Side-chain substitutions in a minibinder against a Bacteroidales thioesterase domain

A surface of strands and loops that mixes nonpolar side chains with charges of both signs poses a double problem: a binder must cover the former without leaving the latter poorly paired. Such a site, on a thioesterase domain-containing protein from Bacteroidales, was the target of a 65-residue minibinder. All structures and effects described here came from computed predictions and may not reflect real binding.

Target sequence: MNIDREKKIIDGRDGLSKTLGMEFLSTPEPDTCMARMHVDGRNTQPFGFLSGGASLALAENLAGVGSLALCPDRLAVGINVSGSHVQAVREGDTVTALARLQYKGHTLHQWLVDIRNSRGDLISTVHVTNYVLPAKGKSGAQKTTEDKDNSERKDAE

Starting binder sequence: VKKLKVGKYIIKYLAYYDEIMKKYLVFFSARPPSTSESNRRSYIYKQFYADSLEEAKEMFIEKFR

Predicted complex (target, then binder):
Amino acid sequence: MNIDREKKIIDGRDGLSKTLGMEFLSTPEPDTCMARMHVDGRNTQPFGFLSGGASLALAENLAGVGSLALCPDRLAVGINVSGSHVQAVREGDTVTALARLQYKGHTLHQWLVDIRNSRGDLISTVHVTNYVLPAKGKSGAQKTTEDKDNSERKDAE
Amino acid sequence: VKKLKVGKYIIKYLAYYDEIMKKYLVFFSARPPSTSESNRRSYIYKQFYADSLEEAKEMFIEKFR
């Protein structure tokens, strides 16, 4: 899928994906998106291996990008992330995550995210469930507890 | 996006150069013969690093032998 819009939003702000060094990449298929992350001090555990938590964050952030690209007038939030880490990755390598859409409902998306090292070896398999929020301007409850007319958090751009 | 055929499979691919790894990250998709584009579960997806796009194509095509 084309994720150039979502990539520009992420690149323009500080956040966990930027802090950990994630780069989001478009794919030629409508049901996939991709990310890569260089393994270094931003995302390693104390012994110089990629943190399993950083791999889960990579999968969840990528699946979030995928759901936003599928529903550009809506927001999507992660509600479940479950993964298995099957191979260690040393500092100096780069990992690549591929998110593949498994289910697209009106309110739920399910993604399978396989993470591989630079040789193509599977290092993690992660399942992500996203909840897709109602479109902006649905109902009169779009104003939040922030007491400002600050709707930027709800706009998908 | 580029296309090629290997047997009756329709293959799409896209490459990104990685300045840190000094290699290409290449994504491949393969649609099985006589399947509709809507049959997403039948698609084979792979991505990996290679020194060149031609090396990546050879590595991917070998999996269909």
């Amino acid at each position: 899928m084309n994720i150039d819009r979502e990539k520009k939003i992420i690149d323009g702000r500080d956040g966990l994906s930027k802090t950990l060094g994630m780069e989001f990449l478009s794919t030629p298929e409508p049901d996939t998106c991709m990310a890569r992350m260089h393994v270094d001090g931003r995302n390693t555990q104390p012994f110089g291996f990629l943190s399993g938590g950083a791999s889960l964050a990579l999968a969840e952030n990528l699946a979030g990008v995928g759901s936003l690209a599928l529903c550009p007038d809506r927001l999507a939030v992660g509600i479940n992330v479950s993964g298995s880490h099957v191979q260690a990755v040393r500092e100096g390598d780069t990992v690549t995550a591929l998110a593949r859409l498994q289910y697209k409902g009106h309110t739920l998306h399910q993604w399978l995210v396989d993470i591989r090292n630079s040789r193509g070896d599977l290092i993690s398999t992660v399942h992500v469930t996203n909840y897709v929020l109602p479109a902006k301007g649905k109902s009169g409850a779009q104003k939040t507890t922030e007491d400002k007319d600050n709707s930027e958090r709800k706009d998908a751009e | 996006v580029k296309k090629l055929k290997v047997g009756k499979y329709i293959i799409k691919y896209l490459a990104y150069y990685d300045e840190i790894m000094k290699k290409y990250l290449v994504f491949f998709s393969a649609r099985p013969p006589s399947t509709s584009e809507s049959n997403r579960r039948s698609y084979i997806y792979k991505q990996f690093y290679a020194d060149s796009l031609e090396e990546a194509k050879e590595m991917f095509i070998e999996k269909f032998r």

Each variant was compared with the parent sequence, the best design up to that point. Substitutions were discarded unless stated otherwise.

The Ile20Lys/Met21Lys form of the binder was predicted to grip the target far less tightly. Both loop positions kept their contacts with target His38 and Thr94, but Lys20 lay near target Arg42, and binder Asp18 lost its salt bridge to target Arg36. Charge repulsion may have contributed.

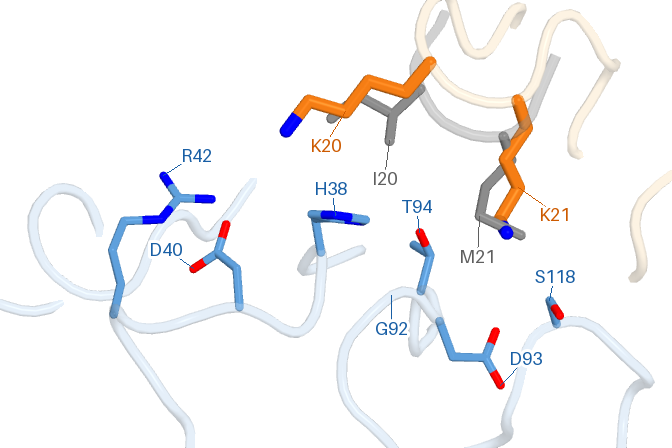
Ile20Lys/Met21Lys near target His38, Arg42 and Thr94, with old side chains in gray, new ones in orange and target residues in blue. Here and below, any dashes link polar atoms that lie close in one sampled model; the text goes by what most predictions agree on, which may be fewer bonds.

The Leu25Ala/Arg40Phe variant was modelled to engage the target far less strongly than the parent sequence, and could not be placed reliably. Binder Leu25, on strand 3, had covered target Met34 and Thr96, while loop residue Arg40 had paired with target Glu29 and Asp31. Either loss could have been responsible.

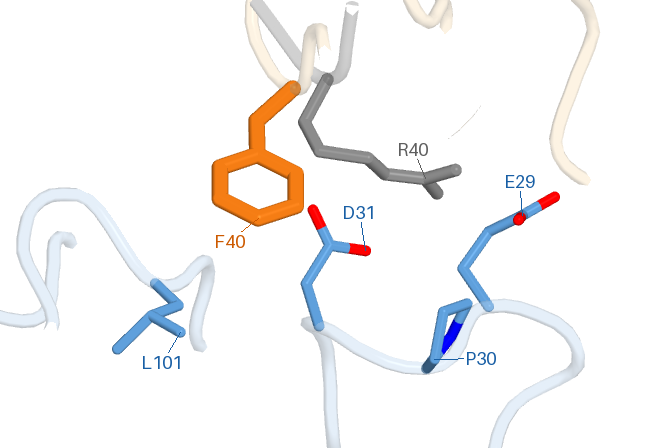
Arg40Phe beside target Glu29, Pro30 and Asp31.

The computed effect of Ile20Thr/Leu25Met/Lys46Glu/Gln47Asn was unfavorable for binding. Binder Thr20 and Met25 preserved the earlier contacts, and position 46 still had no steady partner. On strand 4, the shorter Asn47 reached target Met34 but no longer Thr96 or Leu98, suggesting that reach mattered there.

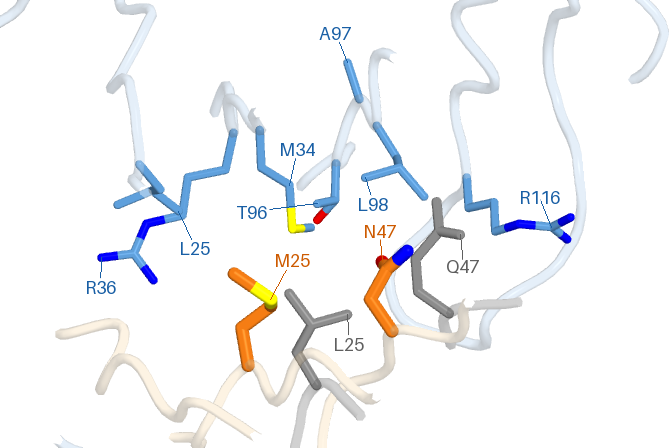
Gln47Asn and Leu25Met near target Met34, Thr96 and Leu98.

Predicted binding after Phe28Tyr/Tyr45His/Lys46Met/Gln47Phe improved. Binder Met46 and Phe47 both met target Arg116, whose long side chain can lie against nonpolar groups, and Phe47 retained target Thr96. His45 gave up a hydrogen bond to target Asp31 but gained Leu98, while Tyr28 only grazed target Pro28. No substitution could be credited alone, and all four entered the parent sequence.

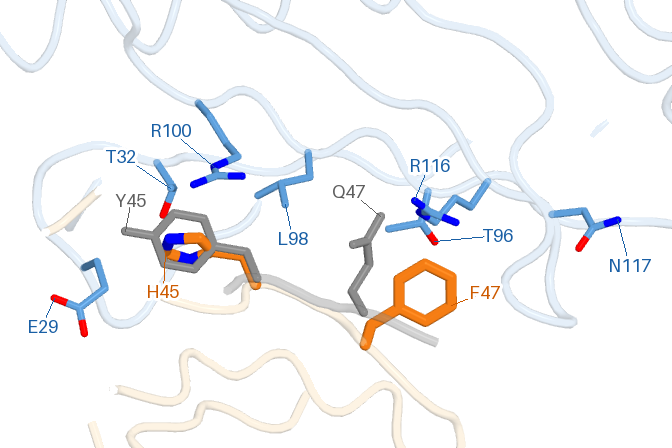
Tyr45His and Gln47Phe near target Thr96, Leu98, Arg100 and Arg116.

The model's verdict on Tyr16His/Arg40Tyr was greatly reduced binding. On strand 2, His16 retained the contact with target Leu25 and the hydrogen bond to the target Ser26 backbone. Tyr40 touched target Asp31 but lost the salt bridge to Glu29, making the missing positive charge the likelier cause.

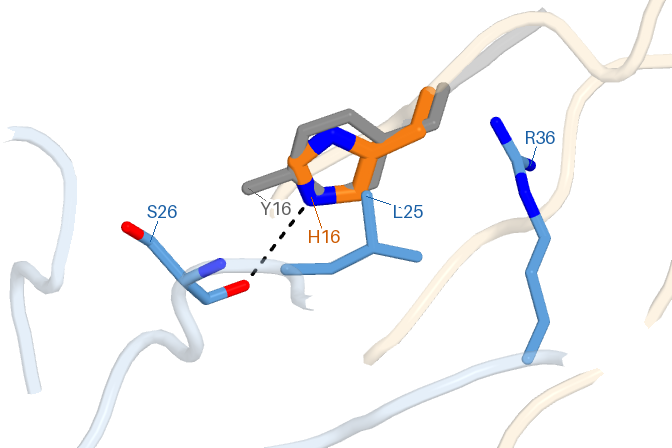
Tyr16His beside target Leu25, Ser26 and Arg36.

The Leu14Ser/Ile20Ser form was expected to hold the target much more loosely. Binder Leu14, on strand 2, had rested along target Ser26, Thr27 and Pro28, a loop that serine only brushed, and Ser20 lost target His38. Small polar side chains apparently covered too little of these surfaces.

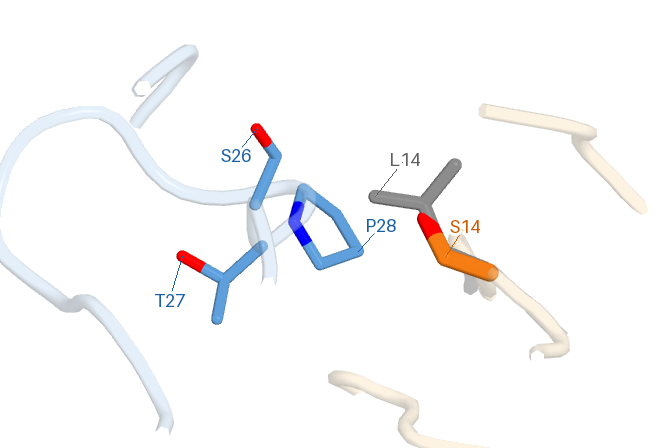
Leu14Ser beside target Ser26, Thr27 and Pro28.

The Tyr16Asp/Ile20Asp/Tyr28Ala/Phe47Tyr variant engaged the target less strongly than the parent sequence in the prediction. Asp16 gained a salt bridge to target Arg36, Asp20 kept target His38, and Tyr47 added target Met34 and Leu98. However, Ala28 lost its faint contact, and binder His45 and Met46 parted from target Arg100 and Arg116, respectively. These mixed changes identified no single cause.

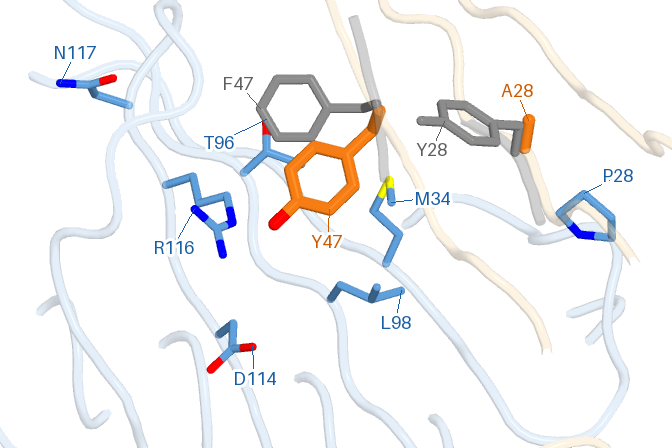
Phe47Tyr and Tyr28Ala with target Pro28, Met34, Leu98 and Arg116.

Val1Leu/Leu25Ser had a strongly unfavorable effect on modelled binding. Leu1 still met target Pro28, but Ser25 lost even the light contacts of leucine with target Leu25, Arg36 and Thr96. The binder shifted, and its Leu14 left target Ser26 and Thr27. Nonpolar bulk at position 25 may have helped to seat it.

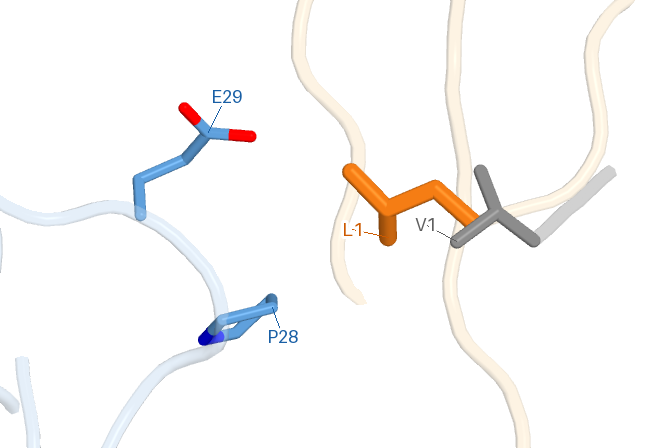
Val1Leu near target Pro28 and Glu29, with the old binder superposed on the new pose.

Computed binding after Asp18Thr/Phe27Ile deteriorated sharply. On strand 2, Thr18 could not maintain the salt bridge to target Arg36. On strand 3, Ile27 kept target Met34 but exchanged target Leu25 and Thr96 for Pro28. Binder Arg40 also lost target Glu29, so disrupted charge pairing was a plausible cause, although binder Arg31 took up that partner.

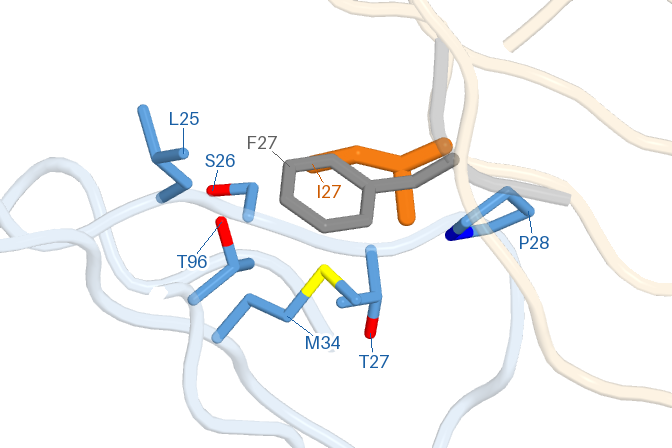
Phe27Ile among target Leu25, Pro28, Met34 and Thr96.

For Tyr16Asp/Phe27Ala, the predicted verdict was improved binding. Asp16 traded the hydrogen bond to target Ser26 for a salt bridge to Arg36, despite the nearby negative charge of target Glu23. Ala27 touched only target Met34, and removing the ring may have let the strands settle closer. Asp16 had also appeared in a poorer variant, so its benefit remained uncertain. Both substitutions joined the parent sequence.

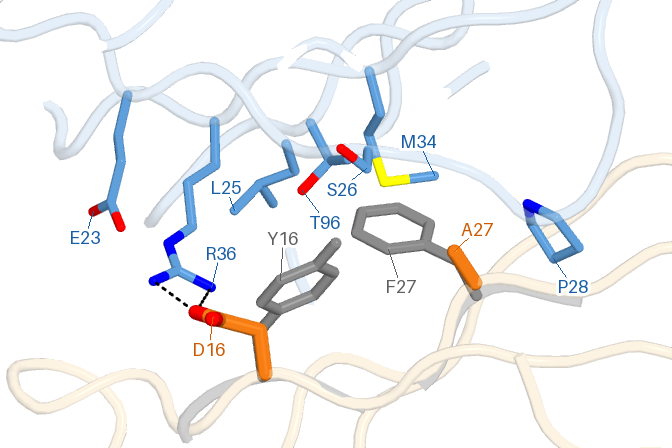
Tyr16Asp/Phe27Ala near target Glu23, Leu25, Met34 and Arg36.

The Asp16Glu/Tyr49Gln form was computed to grip the target far less tightly. The longer Glu16 paired with target Lys7 instead of Arg36, and Gln49 scarcely reached target Ser118, against which the tyrosine on strand 4 had rested. Placement of the charge, coverage by the ring, or both may have mattered.

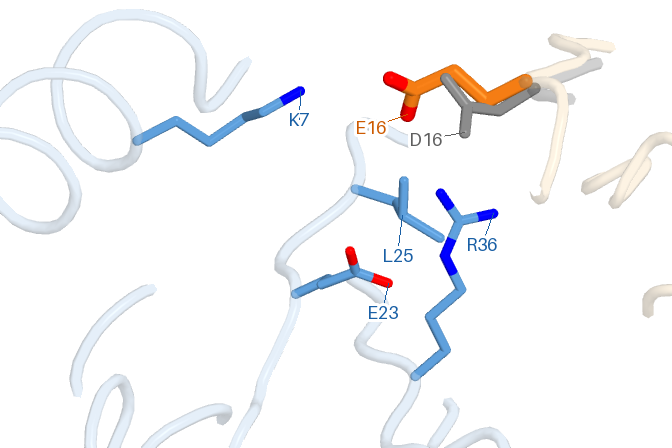
Asp16Glu among target Lys7, Glu23, Leu25 and Arg36.

The Tyr13Met/Asp16Met variant was expected to engage the target less strongly than the parent sequence. Binder position 13 skimmed target Pro28 as before. Met16 kept target Leu25 but lost the Arg36 salt bridge, suggesting that this pairing outweighed any repulsion from target Glu23.

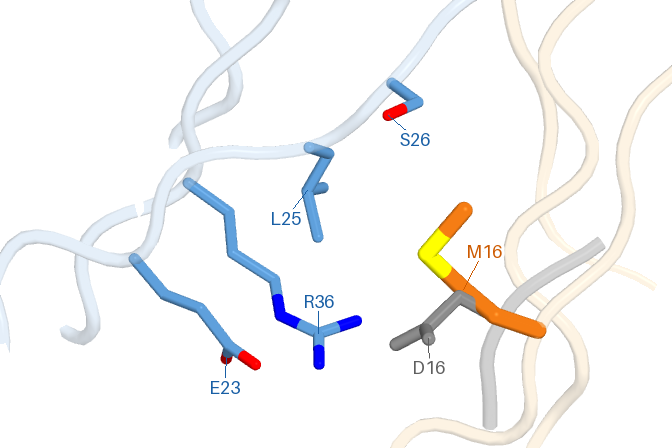
Asp16Met near target Glu23, Leu25 and Arg36.

The predicted effect of Asp18Val/Arg40Tyr was highly unfavorable, and no dependable binding arrangement emerged. Neutral side chains had replaced the partners of target Arg36 at one end of the site and of target Glu29 and Asp31 at the other, probably weakening both anchors.

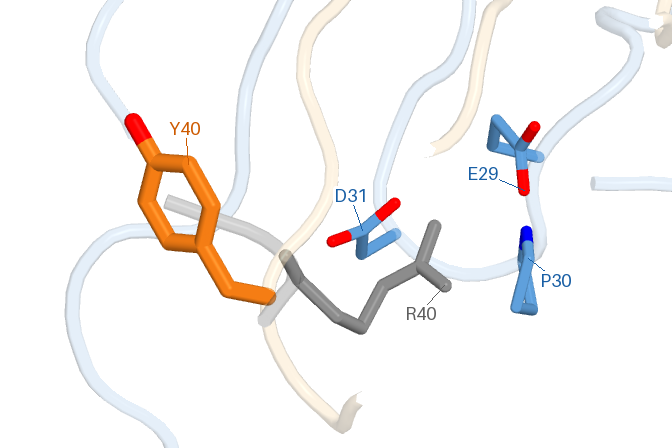
Arg40Tyr near target Glu29, Pro30 and Asp31, with the variant superposed on the earlier design's pose.

Modelled binding after Leu14Phe/Tyr28Phe/Met46Leu/Phe47Tyr deteriorated greatly, leaving the binder's position uncertain. Leu14 had fitted along the target's Ser26 to Pro28 loop, and Met46 and Phe47 against target Arg116. A ring at position 14 might have crowded that loop, but there were no reliable new contacts to show it.

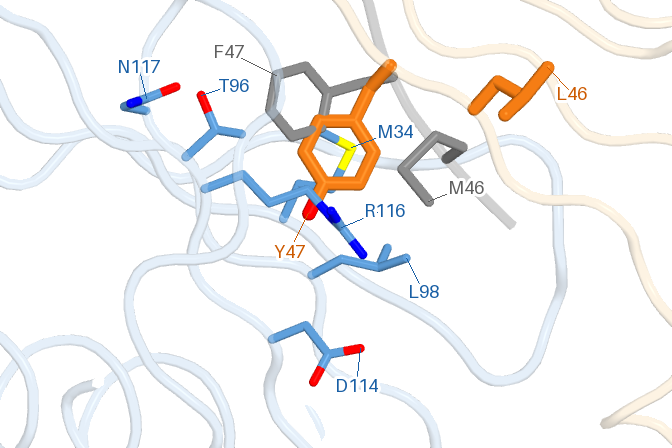
Phe47Tyr and Met46Leu near target Met34, Thr96 and Arg116.

The computed verdict on Ile20Val/Met21Glu/Met46Asp/Phe47Trp was essentially unchanged binding. Val20 kept target His38, and Trp47 kept target Met34, Thr96 and Arg116. Glu21 gained a hydrogen bond to target Thr94 but lay near target Asp93, while Asp46 lost target Arg116. Gains and losses may have cancelled, and the parent sequence was retained.

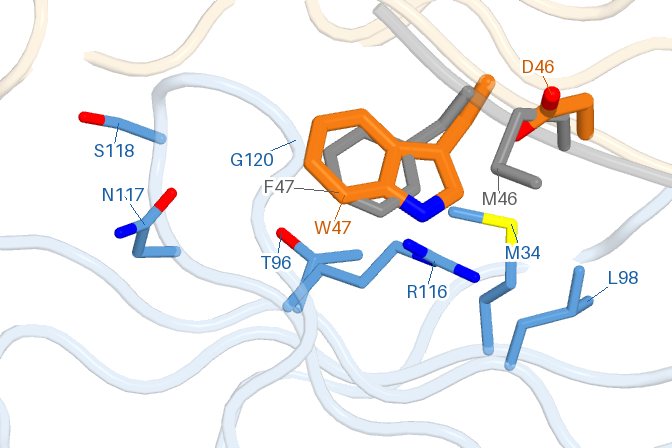
Phe47Trp and Met46Asp near target Met34, Thr96, Leu98 and Arg116.

The Tyr13Phe/Ala27Met/His45Phe/Met46Ala form was predicted to hold the target less tightly. Phe13 changed little, Met27 added target Leu25, and Phe45 spread onto target Thr27, Met34 and Leu98. However, Phe45 left target Glu29, Ala46 left target Arg116, and binder Arg40 left target Pro30. The added nonpolar contact apparently did not compensate.

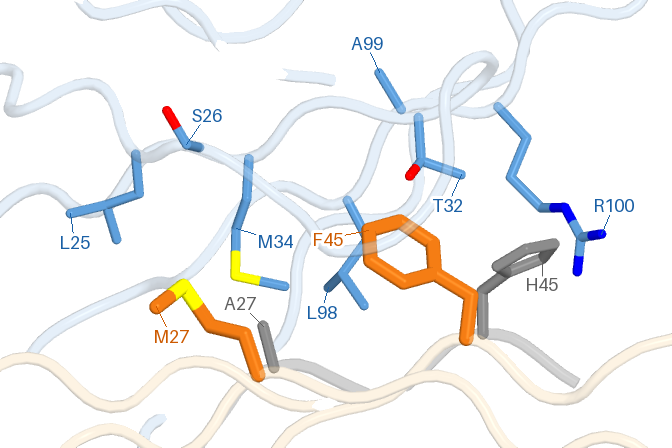
His45Phe and Ala27Met near target Leu25, Met34, Leu98 and Arg100.

The Asp16Leu/Arg40Ser variant was modelled to engage the target far less strongly than the parent sequence. Leu16 kept target Leu25 but lost Arg36, and Ser40 made no lasting contact. Binder Arg31 paired with target Glu29, yet this seemed a poor replacement for the lost salt bridges.

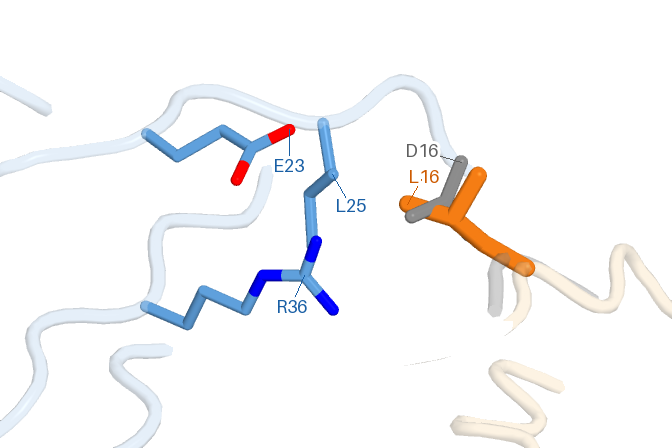
Asp16Leu near target Glu23, Leu25 and Arg36.

The best design overall carried Tyr16Asp/Phe27Ala/Phe28Tyr/Tyr45His/Lys46Met/Gln47Phe. Its interface was modelled with confidence, and it was predicted to bind better than the starting binder.

Final binder sequence: VKKLKVGKYIIKYLADYDEIMKKYLVAYSARPPSTSESNRRSYIHMFFYADSLEEAKEMFIEKFR

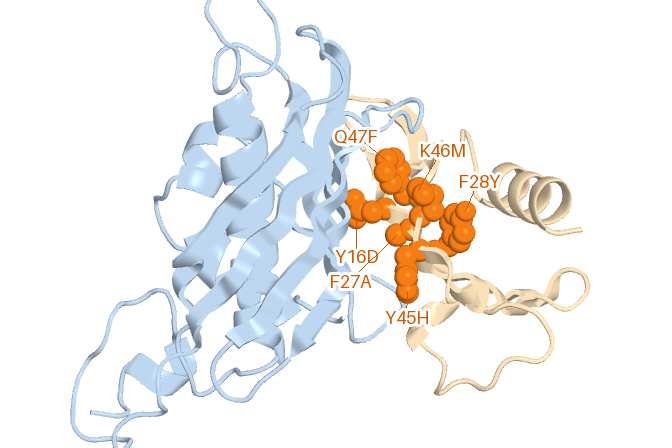
The final complex, with the target in pale blue, the binder in pale orange and side chains that differ from the start as orange spheres.

The predictions favored complementary charges around a largely nonpolar center, although no substitution was tested alone. They favored aspartate at binder positions 16 and 18, facing target Arg36, and arginine at 40, facing target Glu29 and Asp31. Every variant that replaced Asp18 or Arg40 fared far worse.

Elsewhere, the preferred binder residues were leucine at 14 along the target's Pro28 loop, leucine at 25, alanine at 27 over target Met34, and isoleucine or valine at 20 against target His38. On strand 4, the models favored His45 near target Glu29 and Arg100, Met46 against target Arg116, phenylalanine or possibly tryptophan at 47 over target Met34 and Thr96, and Tyr49 against target Ser118. They argued against small side chains at 14 and 25, positive charge near target Arg42, and bulk added at the expense of salt bridges.